Substitutions in a nanobody against a bacterial amidase

The starting design is a nanobody of 123 residues, and the modeling finds no dependable position for it on its target, a bacterial N-acetylmuramoyl-L-alanine amidase. The target sequence may represent just one domain of this enzyme. All structures and binding outcomes here are computed, and none has been tested by experiment.

Target: MSPHYTVKFYKGDYKARQLAANADKALGYFEQHFNAVDDPGPKYCHAKVATNASKTSIAMAEWYAKRVAAEFGIPLGFDNGVDKGGRGNGNLIHTAMPAILLEPLFVSNPAGAALARSPDGQKRLAKCLADTVRNFYPNGGKIAFSVGHKYKTSSPNDRGALAYGGGTEAEYAEIVLEIAKQLLETGEVKPCGQ

Starting nanobody: QVQLVESGGGLVQAGGSLRLSCAASGSSVSTSDIGWYRQAPGKERELVAAIESDGETFYADSVKGRFTISRDNAKNTVYLQMNSLKPEDTAVYYCNFEPGGSGGSPGYGIQYWGKGTPVTVSS

Backbone model:
């Protein structure tokens, strides 16, 4: 019997998303970003946890970062891919469930941006996230997704960083999360036009 | 172009105090998420304190009650007041800055790192 997942996207300012996920009693909270710096060189993978992170949050962040690093042949950043209490702590600290912020690639890096933009790269990233969810919640349940930067009422035009070669961080983040939701709720993502 | 200049580091005896500054130009600290990180020799870089664009502050457990992060919007500067310093606080301290505001523009959503300011706490 396959586990059943219900994946819900939370929108609004970051604290409001967290409180809404708490009220819904989501089992895990996953916010998708892509990294960017004013240097095209960096290409490491990591995930962030809050300063109040549970052991489960830390384990999920490490598992996710390692899964992505292995998938794309890129190095891990920080302590085994885990950045505890880094900037963006307020995106996670108000959650009542295990929560991680995903930073799998640099969109300021040309190769990272190409992966984030490509349909194959997006599908592979989404599978890495779906695998993480299945590993930590093997019995199914309610999963919370949050698109980084986009849908904030206080900053409605925020789309995150511009990616090298075009597009925005939030555009690619949303696509990856939509594919991961499909993988979790229905099994496999079908090729375009099928 | 965003530039960050850290200052205020140095040598201090245990129990002493230092105030680190991170002066920003090219973007506003009032709309940005800002963090102080530190890196001791042979260790990974770790968060010390953060102040988010909404003014909410966060601290590593190892520094709670001893360190205070603040910002002065008029001077476009973020401070880290470090009190009751311990030899374990010896590290290079880095400012990390992510400008907020409208996304999709060059410079927004990109992280900037300072070059670091060394702090040595002697026993």
């Amino acid at each position: 019997m396959s586990p059943h997942y219900t994946v819900k996207f939370y929108k609004g300012d970051y604290k409001a998303r967290q409180l809404a996920a708490n009220a819904d009693k989501a089992l895990g909270y996953f916010e998708q970003h892509f990294n960017a710096v004013d240097d095209p060189g960096p290409k490491y993978c990591h995930a962030k946890v809050a300063t109040n992170a549970s052991k489960t949050s830390i384990a999920m962040a490490e598992w996710y970062a390692k899964r992505v690093a292995a998938e794309f042949g890129i190095p891990l950043g920080f302590d085994n891919g885990v950045d505890k209490g880094g900037r963006g702590n307020g995106n996670l600290i108000h959650t009542a469930m295990p929560a991680i912020l995903l930073e799998p690639l640099f969109v300021s890096n040309p190769a990272g941006a190409a992966l984030a933009r490509s349909p194959d790269g997006q599908k592979r990233l989404a599978k890495c996230l779906a695998d993480t969810v299945r590993n930590f919640y093997p019995n199914g349940g309610k999963i919370a997704f949050s698109v980084g930067h986009k849908y904030k009422t206080s900053s409605p035009n925020d789309r995150g960083a511009l990616a090298y070669g075009g597009g925005t961080e939030a555009e690619y983040a949303e696509i990856v999360l939509e594919i991961a939701k499909q993988l979790l709720e229905t099994g496999e993502v079908k090729p375009c036009g099928q | 172009q965003v530039q960050l200049v850290e200052s205020g580091g140095g040598l201090v005896q245990a129990g002493g105090s230092l105030r680190l500054s991170c002066a920003a130009s090219g973007s506003s600290v009032s709309t940005s998420d800002i963090g102080w990180y530190r890196q001791a020799p042979g260790k990974e870089r770790e968060l010390v304190a953060a102040i988010e664009s909404d003014g909410e502050t966060f601290y590593a457990d190892s520094v709670k009650g001893r360190f205070t992060i603040s910002r002065d919007n008029a001077k476009n500067t973020v401070y880290l007041q470090m009190n009751s310093l311990k030899p374990e606080d010896t590290a290079v301290y880095y400012c990390n800055f992510e400008p907020g505001g409208s996304g999709g523009s060059p410079g927004y959503g990109i992280q900037y790192w300072g070059k670091g300011t060394p702090v040595t706490v002697s026993s």

Residues are numbered sequentially along each chain, without an antibody numbering scheme. The nanobody's variable loops are CDR1, CDR2 and CDR3, and the rest is framework. Each mutant carries one substitution in the incumbent, the best design so far, and is compared with it.

1. Problem: What follows from changing Y to E at position 112, in the nanobody's CDR3? Solution: Computed binding goes down. An aromatic ring gives way to a smaller, negatively charged side chain, but neither version of the nanobody settles reliably on the target, so there are no contacts to explain the decline. The starting design remains the incumbent.

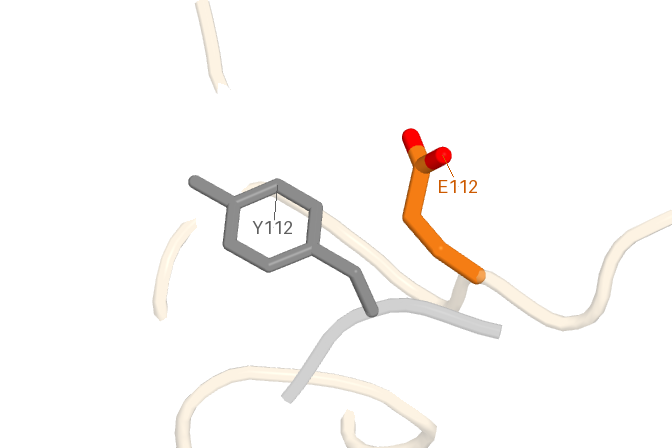
Y to E at position 112, with the old binder laid onto the new pose, the old side chain gray and the new one orange; target residues, blue in these close-ups, are too distant to be drawn here. Throughout, dashed lines are the polar contacts of just the one model drawn; a bond that most other predictions lack is treated as absent in the text.

2. Problem: How does G to S at position 101, also in CDR3, compare? Solution: The mutant ranks about level with the incumbent. Serine adds a small polar side chain where glycine has none, and it only grazes the target's S155. So light a touch apparently adds little, and G101 stays.

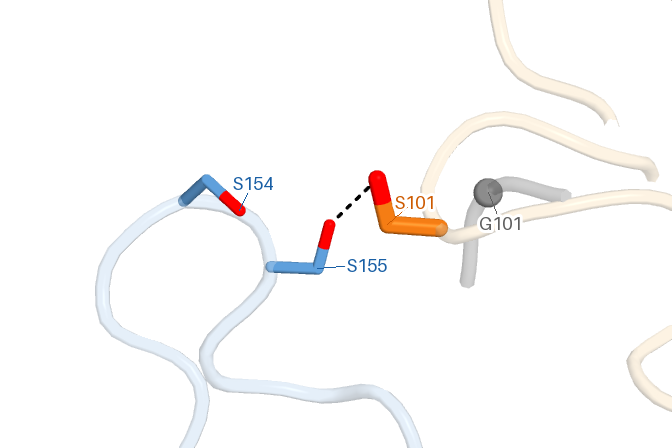
G to S at position 101, shown with the target's S154 and S155.

3. Problem: Further along CDR3, what is the effect of G to E at position 104? Solution: The substitution is predicted to be tolerated, with no clear gain or loss. The glutamate makes no lasting contact with the target, which suggests that its charge finds no partner. It is not carried forward.

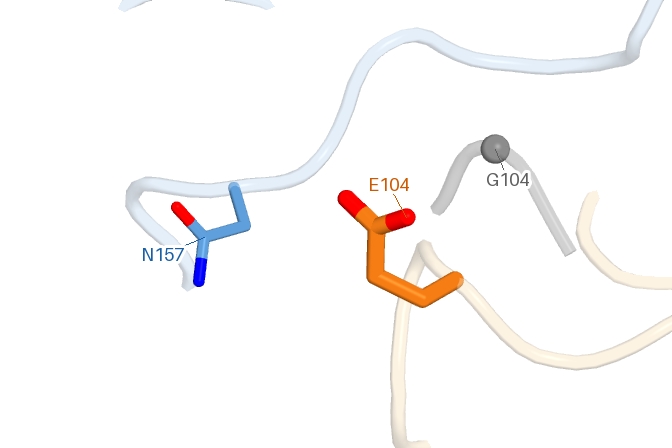
G to E at position 104, with the old binder laid onto the new pose and the target's N157 drawn.

4. Problem: Does E to D at position 52, in CDR2, alter the ranking? Solution: Computed binding is essentially unchanged. Aspartate keeps the negative charge on a side chain one carbon shorter, and it does not engage the target consistently. The starting design is still the incumbent.

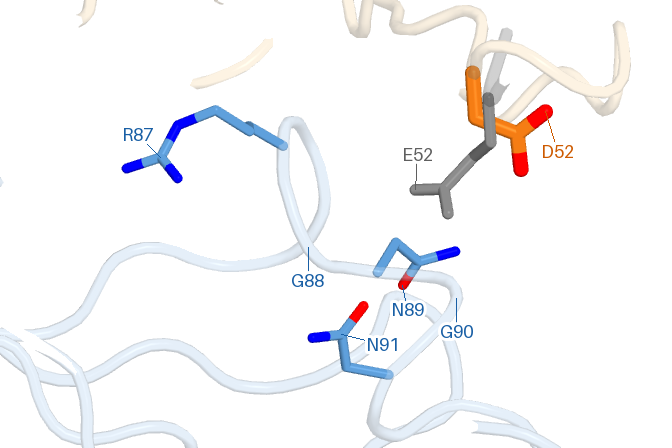
E to D at position 52, beside the target's R87, G88, N89, G90 and N91.

5. Problem: What happens with A to Y at position 50, in CDR2? Solution: The mutant ranks far higher. With alanine the nanobody has no settled placement, whereas the tyrosine lies against G86 and R87 in a target loop. Glycine leaves its backbone exposed to a flat ring, and arginine offers a long side chain with a planar, positive tip that pairs well with aromatics. The ring probably supplies an anchor that alanine's methyl group is too small to provide. This mutant becomes the incumbent.

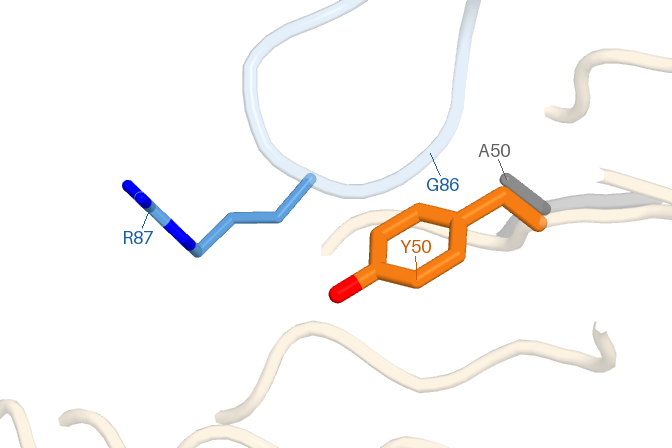
A to Y at position 50, shown with the target's G86 and R87.

6. Problem: With Y50 in place, how does F to D at position 58, in CDR2, fare? Solution: The predicted effect is negative. The phenylalanine rests against the target's N89, G90 and I93. Aspartate touches the target's T51 and N89 and forms a hydrogen bond with N89, but gives up G90 and I93. The nanobody's framework residue Y37 also loses contact with the target's D83. One new hydrogen bond seems too little to repay the lost surface and the cost of bringing a carboxylate into the interface. F58 is retained.

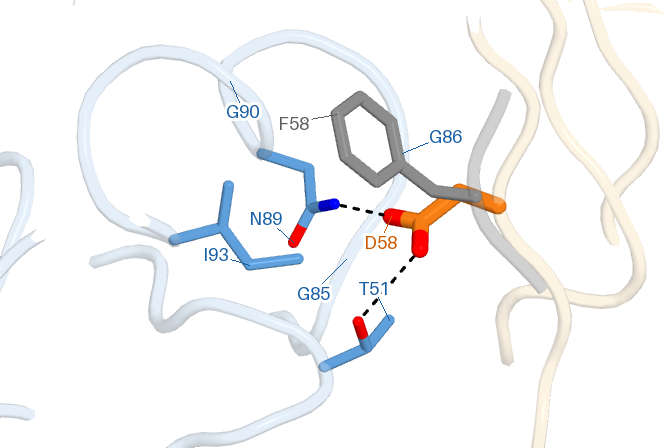
F to D at position 58, among the target's T51, G85, G86, N89, G90 and I93.

7. Problem: What does G to D at position 109, in CDR3, do? Solution: It is predicted to be severely damaging. The glycine sits lightly against the target's A36, G160 and A161, and with aspartate the nanobody no longer has a reliable placement at all. There may be no room for a side chain here, the charge may be unwelcome near the target's D158, or the loop may need glycine's flexibility. This one mutant cannot separate those explanations. G109 stays.

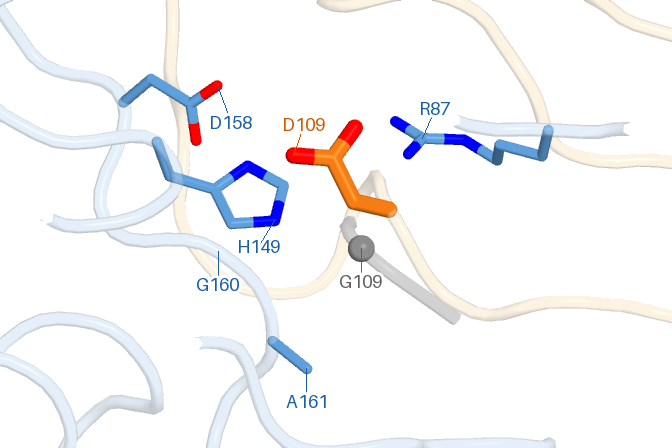
G to D at position 109, shown with the target's R87, H149, D158, G160 and A161.

8. Problem: Returning to CDR2, how does F to R at position 58 rank? Solution: Computed binding goes up. Like phenylalanine, arginine touches the target's N89, but it trades G90 and I93 for contact with G85 and hydrogen bonds to the backbone of G85 and G86. Its long side chain ends in several hydrogen bond donors, a good match for the accessible carbonyl oxygens of a glycine-rich loop. These bonds plausibly outweigh the losses, which include a contact between the nanobody's Y37 and the target's G86. The new incumbent carries Y50 and R58.

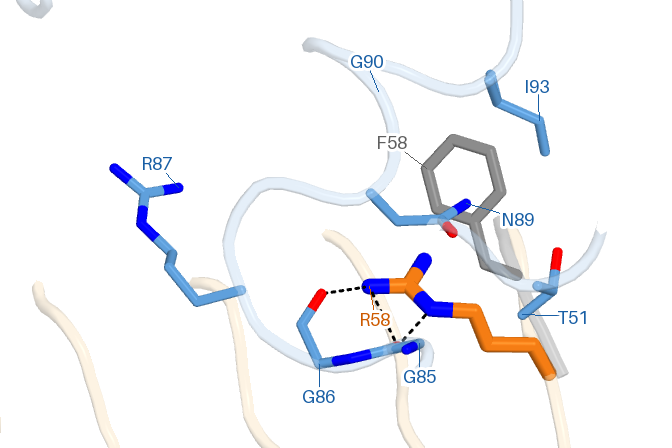
F to R at position 58, among the target's T51, G85, G86, R87, N89, G90 and I93.

9. Problem: What comes of N to I at position 96, at the base of CDR3? Solution: The substitution is predicted to be advantageous. Neither side chain keeps contact with the target, so the benefit appears indirect. The nanobody's P99 gains a backbone hydrogen bond to the target's R87, and its Q111 comes against the target's V37. Meanwhile its Y50 leaves the target's G86, and its E98 loses a salt bridge with R87. Isoleucine, hydrophobic and branched near the backbone, may brace the base of the loop, though the contacts do not establish this. I96 joins Y50 and R58 in the incumbent.

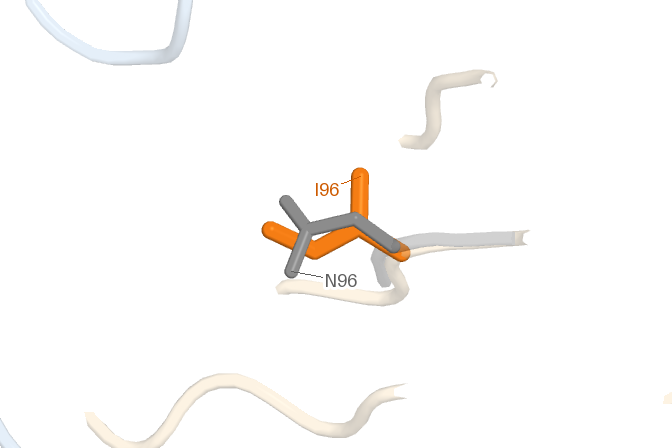
N to I at position 96, with no target residue near enough to be drawn.

10. Problem: Two residues along CDR3, what is the result of E to L at position 98? Solution: The mutant is inferior by the score. Leucine lies against the target's R87 just as glutamate does, but R87 loses both its salt bridge with D33 in the nanobody's CDR1 and its hydrogen bond with the backbone of the nanobody's P99. The nanobody's Q111 gains hydrogen bonds to the backbone of the target's A36 and D38, evidently without making up the difference. Even without a salt bridge of its own, glutamate may help hold the arginine among its polar partners. E98 is kept.

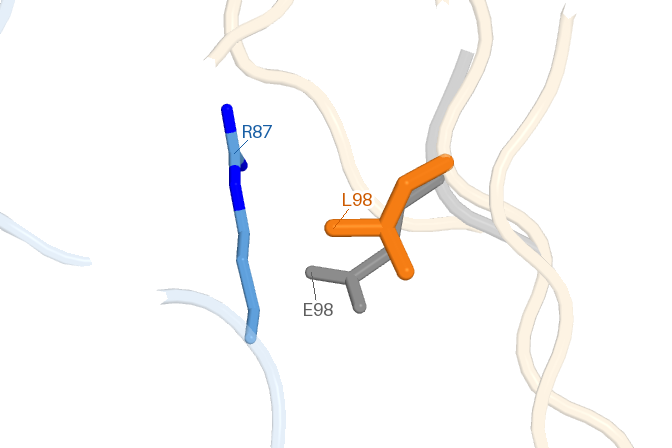
E to L at position 98, shown with the target's R87.

11. Problem: How does the neighboring CDR3 substitution, P to S at position 99, perform? Solution: It ranks lower. The backbone hydrogen bond to the target's R87 survives. The nanobody even gains a salt bridge from its E98 to R87 and a backbone hydrogen bond between its Q111 and the target's D38, so the contacts do not account for the drop. One possibility is that proline's ring holds the loop in a useful shape, which serine leaves freer to move. P99 stays.

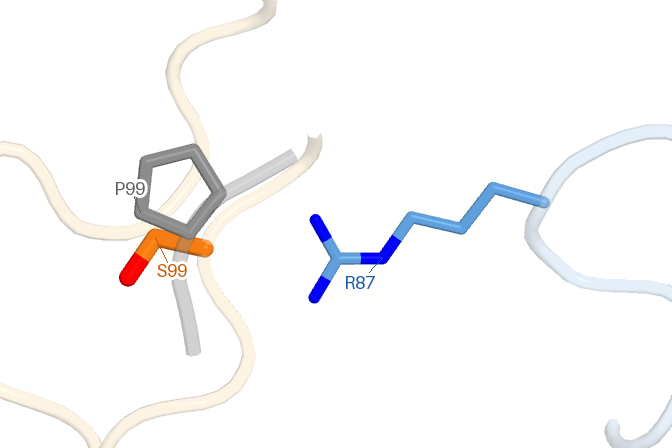
P to S at position 99, shown with the target's R87.

12. Problem: Toward the other end of CDR3, what follows from Q to H at position 111? Solution: Computed binding falls sharply. The glutamine forms a hydrogen bond with the target's N35, pairs backbone to backbone with A36 and touches V37. Histidine maintains none of these contacts, and the whole nanobody shifts. Its framework R45 loses a hydrogen bond to the target's Y44 and contact with F78, and its Y50 leaves the target's R87, although its E98 regains the salt bridge there. A rigid ring probably cannot reproduce the reach and geometry of glutamine's flexible amide, which seems to help position the entire interface. The incumbent keeps Q111.

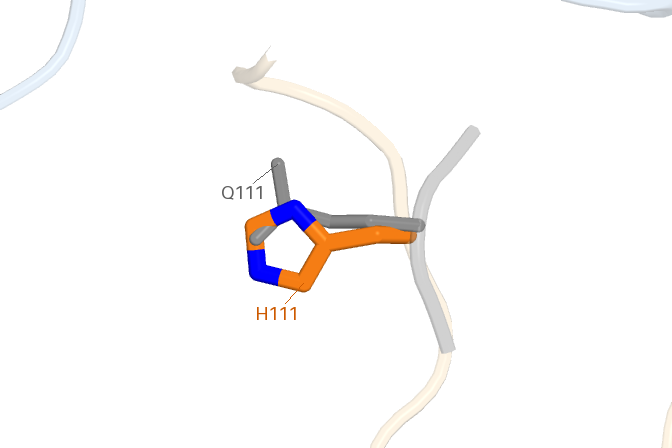
Q to H at position 111, with the old binder laid onto the new pose and no target residue close enough to be drawn.

13. Problem: What is the effect of R to I at position 58, in CDR2? Solution: The predicted effect is strongly negative. Isoleucine still touches the target's N89, but its hydrocarbon side chain cannot replace arginine's hydrogen bonds to the backbone of G85 and G86. The nanobody's P99 also loses its bond to the target's R87, and its Q111 loses contacts with the target's N35 and V37. New contacts from the nanobody's R45, L47 and E98, to the target's Y44, G86 and R87 respectively, do not compensate. Releasing the glycine loop appears to unsettle CDR3 as well. R58 remains.

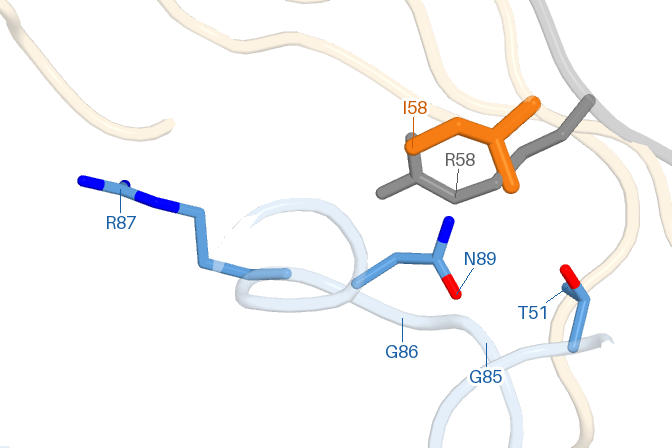
R to I at position 58, among the target's T51, G85, G86, R87 and N89.

14. Problem: How does Y to E at position 50, also in CDR2, compare? Solution: The mutant ranks far lower. The tyrosine lies against the target's R87, and although glutamate could in principle form a salt bridge with that arginine, the nanobody instead loses any dependable placement. Since alanine also leaves the starting design unsettled, this position seems to need the broad surface of a ring more than a complementary charge. Y50 is retained.

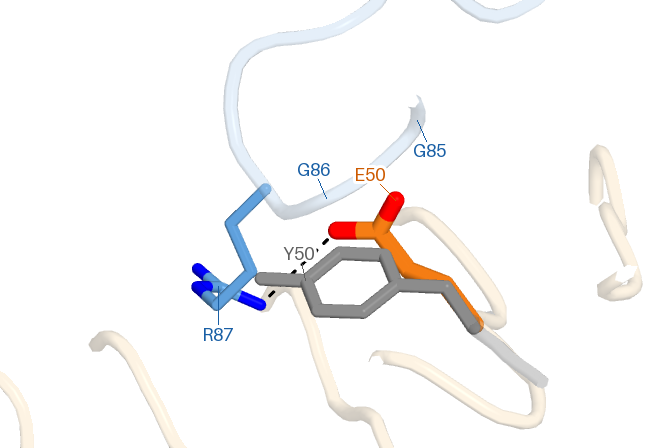
Y to E at position 50, shown with the target's G85, G86 and R87.

15. Problem: What does R to S at position 58, in CDR2, do? Solution: Computed binding goes down. Serine only brushes the target's T51, G86 and N89, and the bonds to the glycine backbone disappear. The nanobody's Q111 again loses contacts with the target's N35 and V37, while its Y50 regains the target's G86 and its E98 the salt bridge with R87. Serine can donate a hydrogen bond but is probably too short to do so here. Of the five residues tried at this position, only arginine bonds to the backbone of G85 and G86, and it stays.

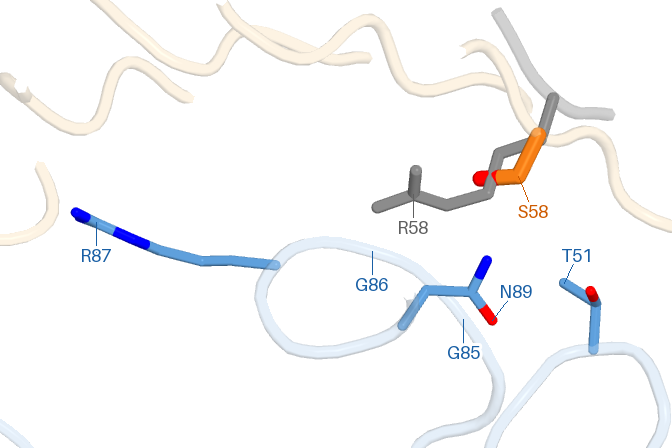
R to S at position 58, among the target's T51, G85, G86, R87 and N89.

The best design overall is mutant 9, which carries A to Y at position 50, F to R at position 58 and N to I at position 96. It ranks far above the starting design, and its interface is predicted with confidence.

Final nanobody: QVQLVESGGGLVQAGGSLRLSCAASGSSVSTSDIGWYRQAPGKERELVAYIESDGETRYADSVKGRFTISRDNAKNTVYLQMNSLKPEDTAVYYCIFEPGGSGGSPGYGIQYWGKGTPVTVSS

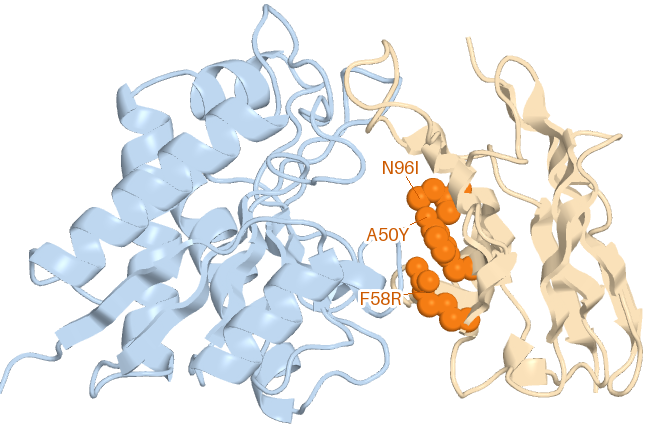
The whole final complex, with the target pale blue, the nanobody pale orange and the side chains that differ from the start as orange spheres.

The predictions favor a binder that grips the target's G85 to R87 loop from several sides. They call for an aromatic ring at binder position 50 against the target's R87, and a long hydrogen bond donor, arginine, at position 58 for the backbone of G85 and G86. The binder's D33 forms a salt bridge with R87, its E98 lies alongside, and its P99 adds a backbone hydrogen bond. Hydrophobic isoleucine is preferred to asparagine at position 96, away from the target.

A second hold is on the target's N35 to D38 loop, where the predictions favor a flexible amide at binder position 111, flanked by I110 and Y112, with glycine kept at 109. Other modeled contacts are untested by substitution. The binder's Y108 meets the target's H149, D158 and G160, and its framework residues Y37, E44, R45 and L47 together cover the target's Y44, F78, D79, D83 and G85.

The predictions disfavor acidic side chains at binder positions 50, 58, 109 and 112, short or purely hydrophobic replacements for R58, leucine at 98, serine at 99 and histidine at 111. The substitutions tried at 52, 101 and 104 make little difference to the starting design. An added salt bridge is a poor guide on its own, since the one between the binder's E98 and the target's R87 returns in several mutants that rank lower.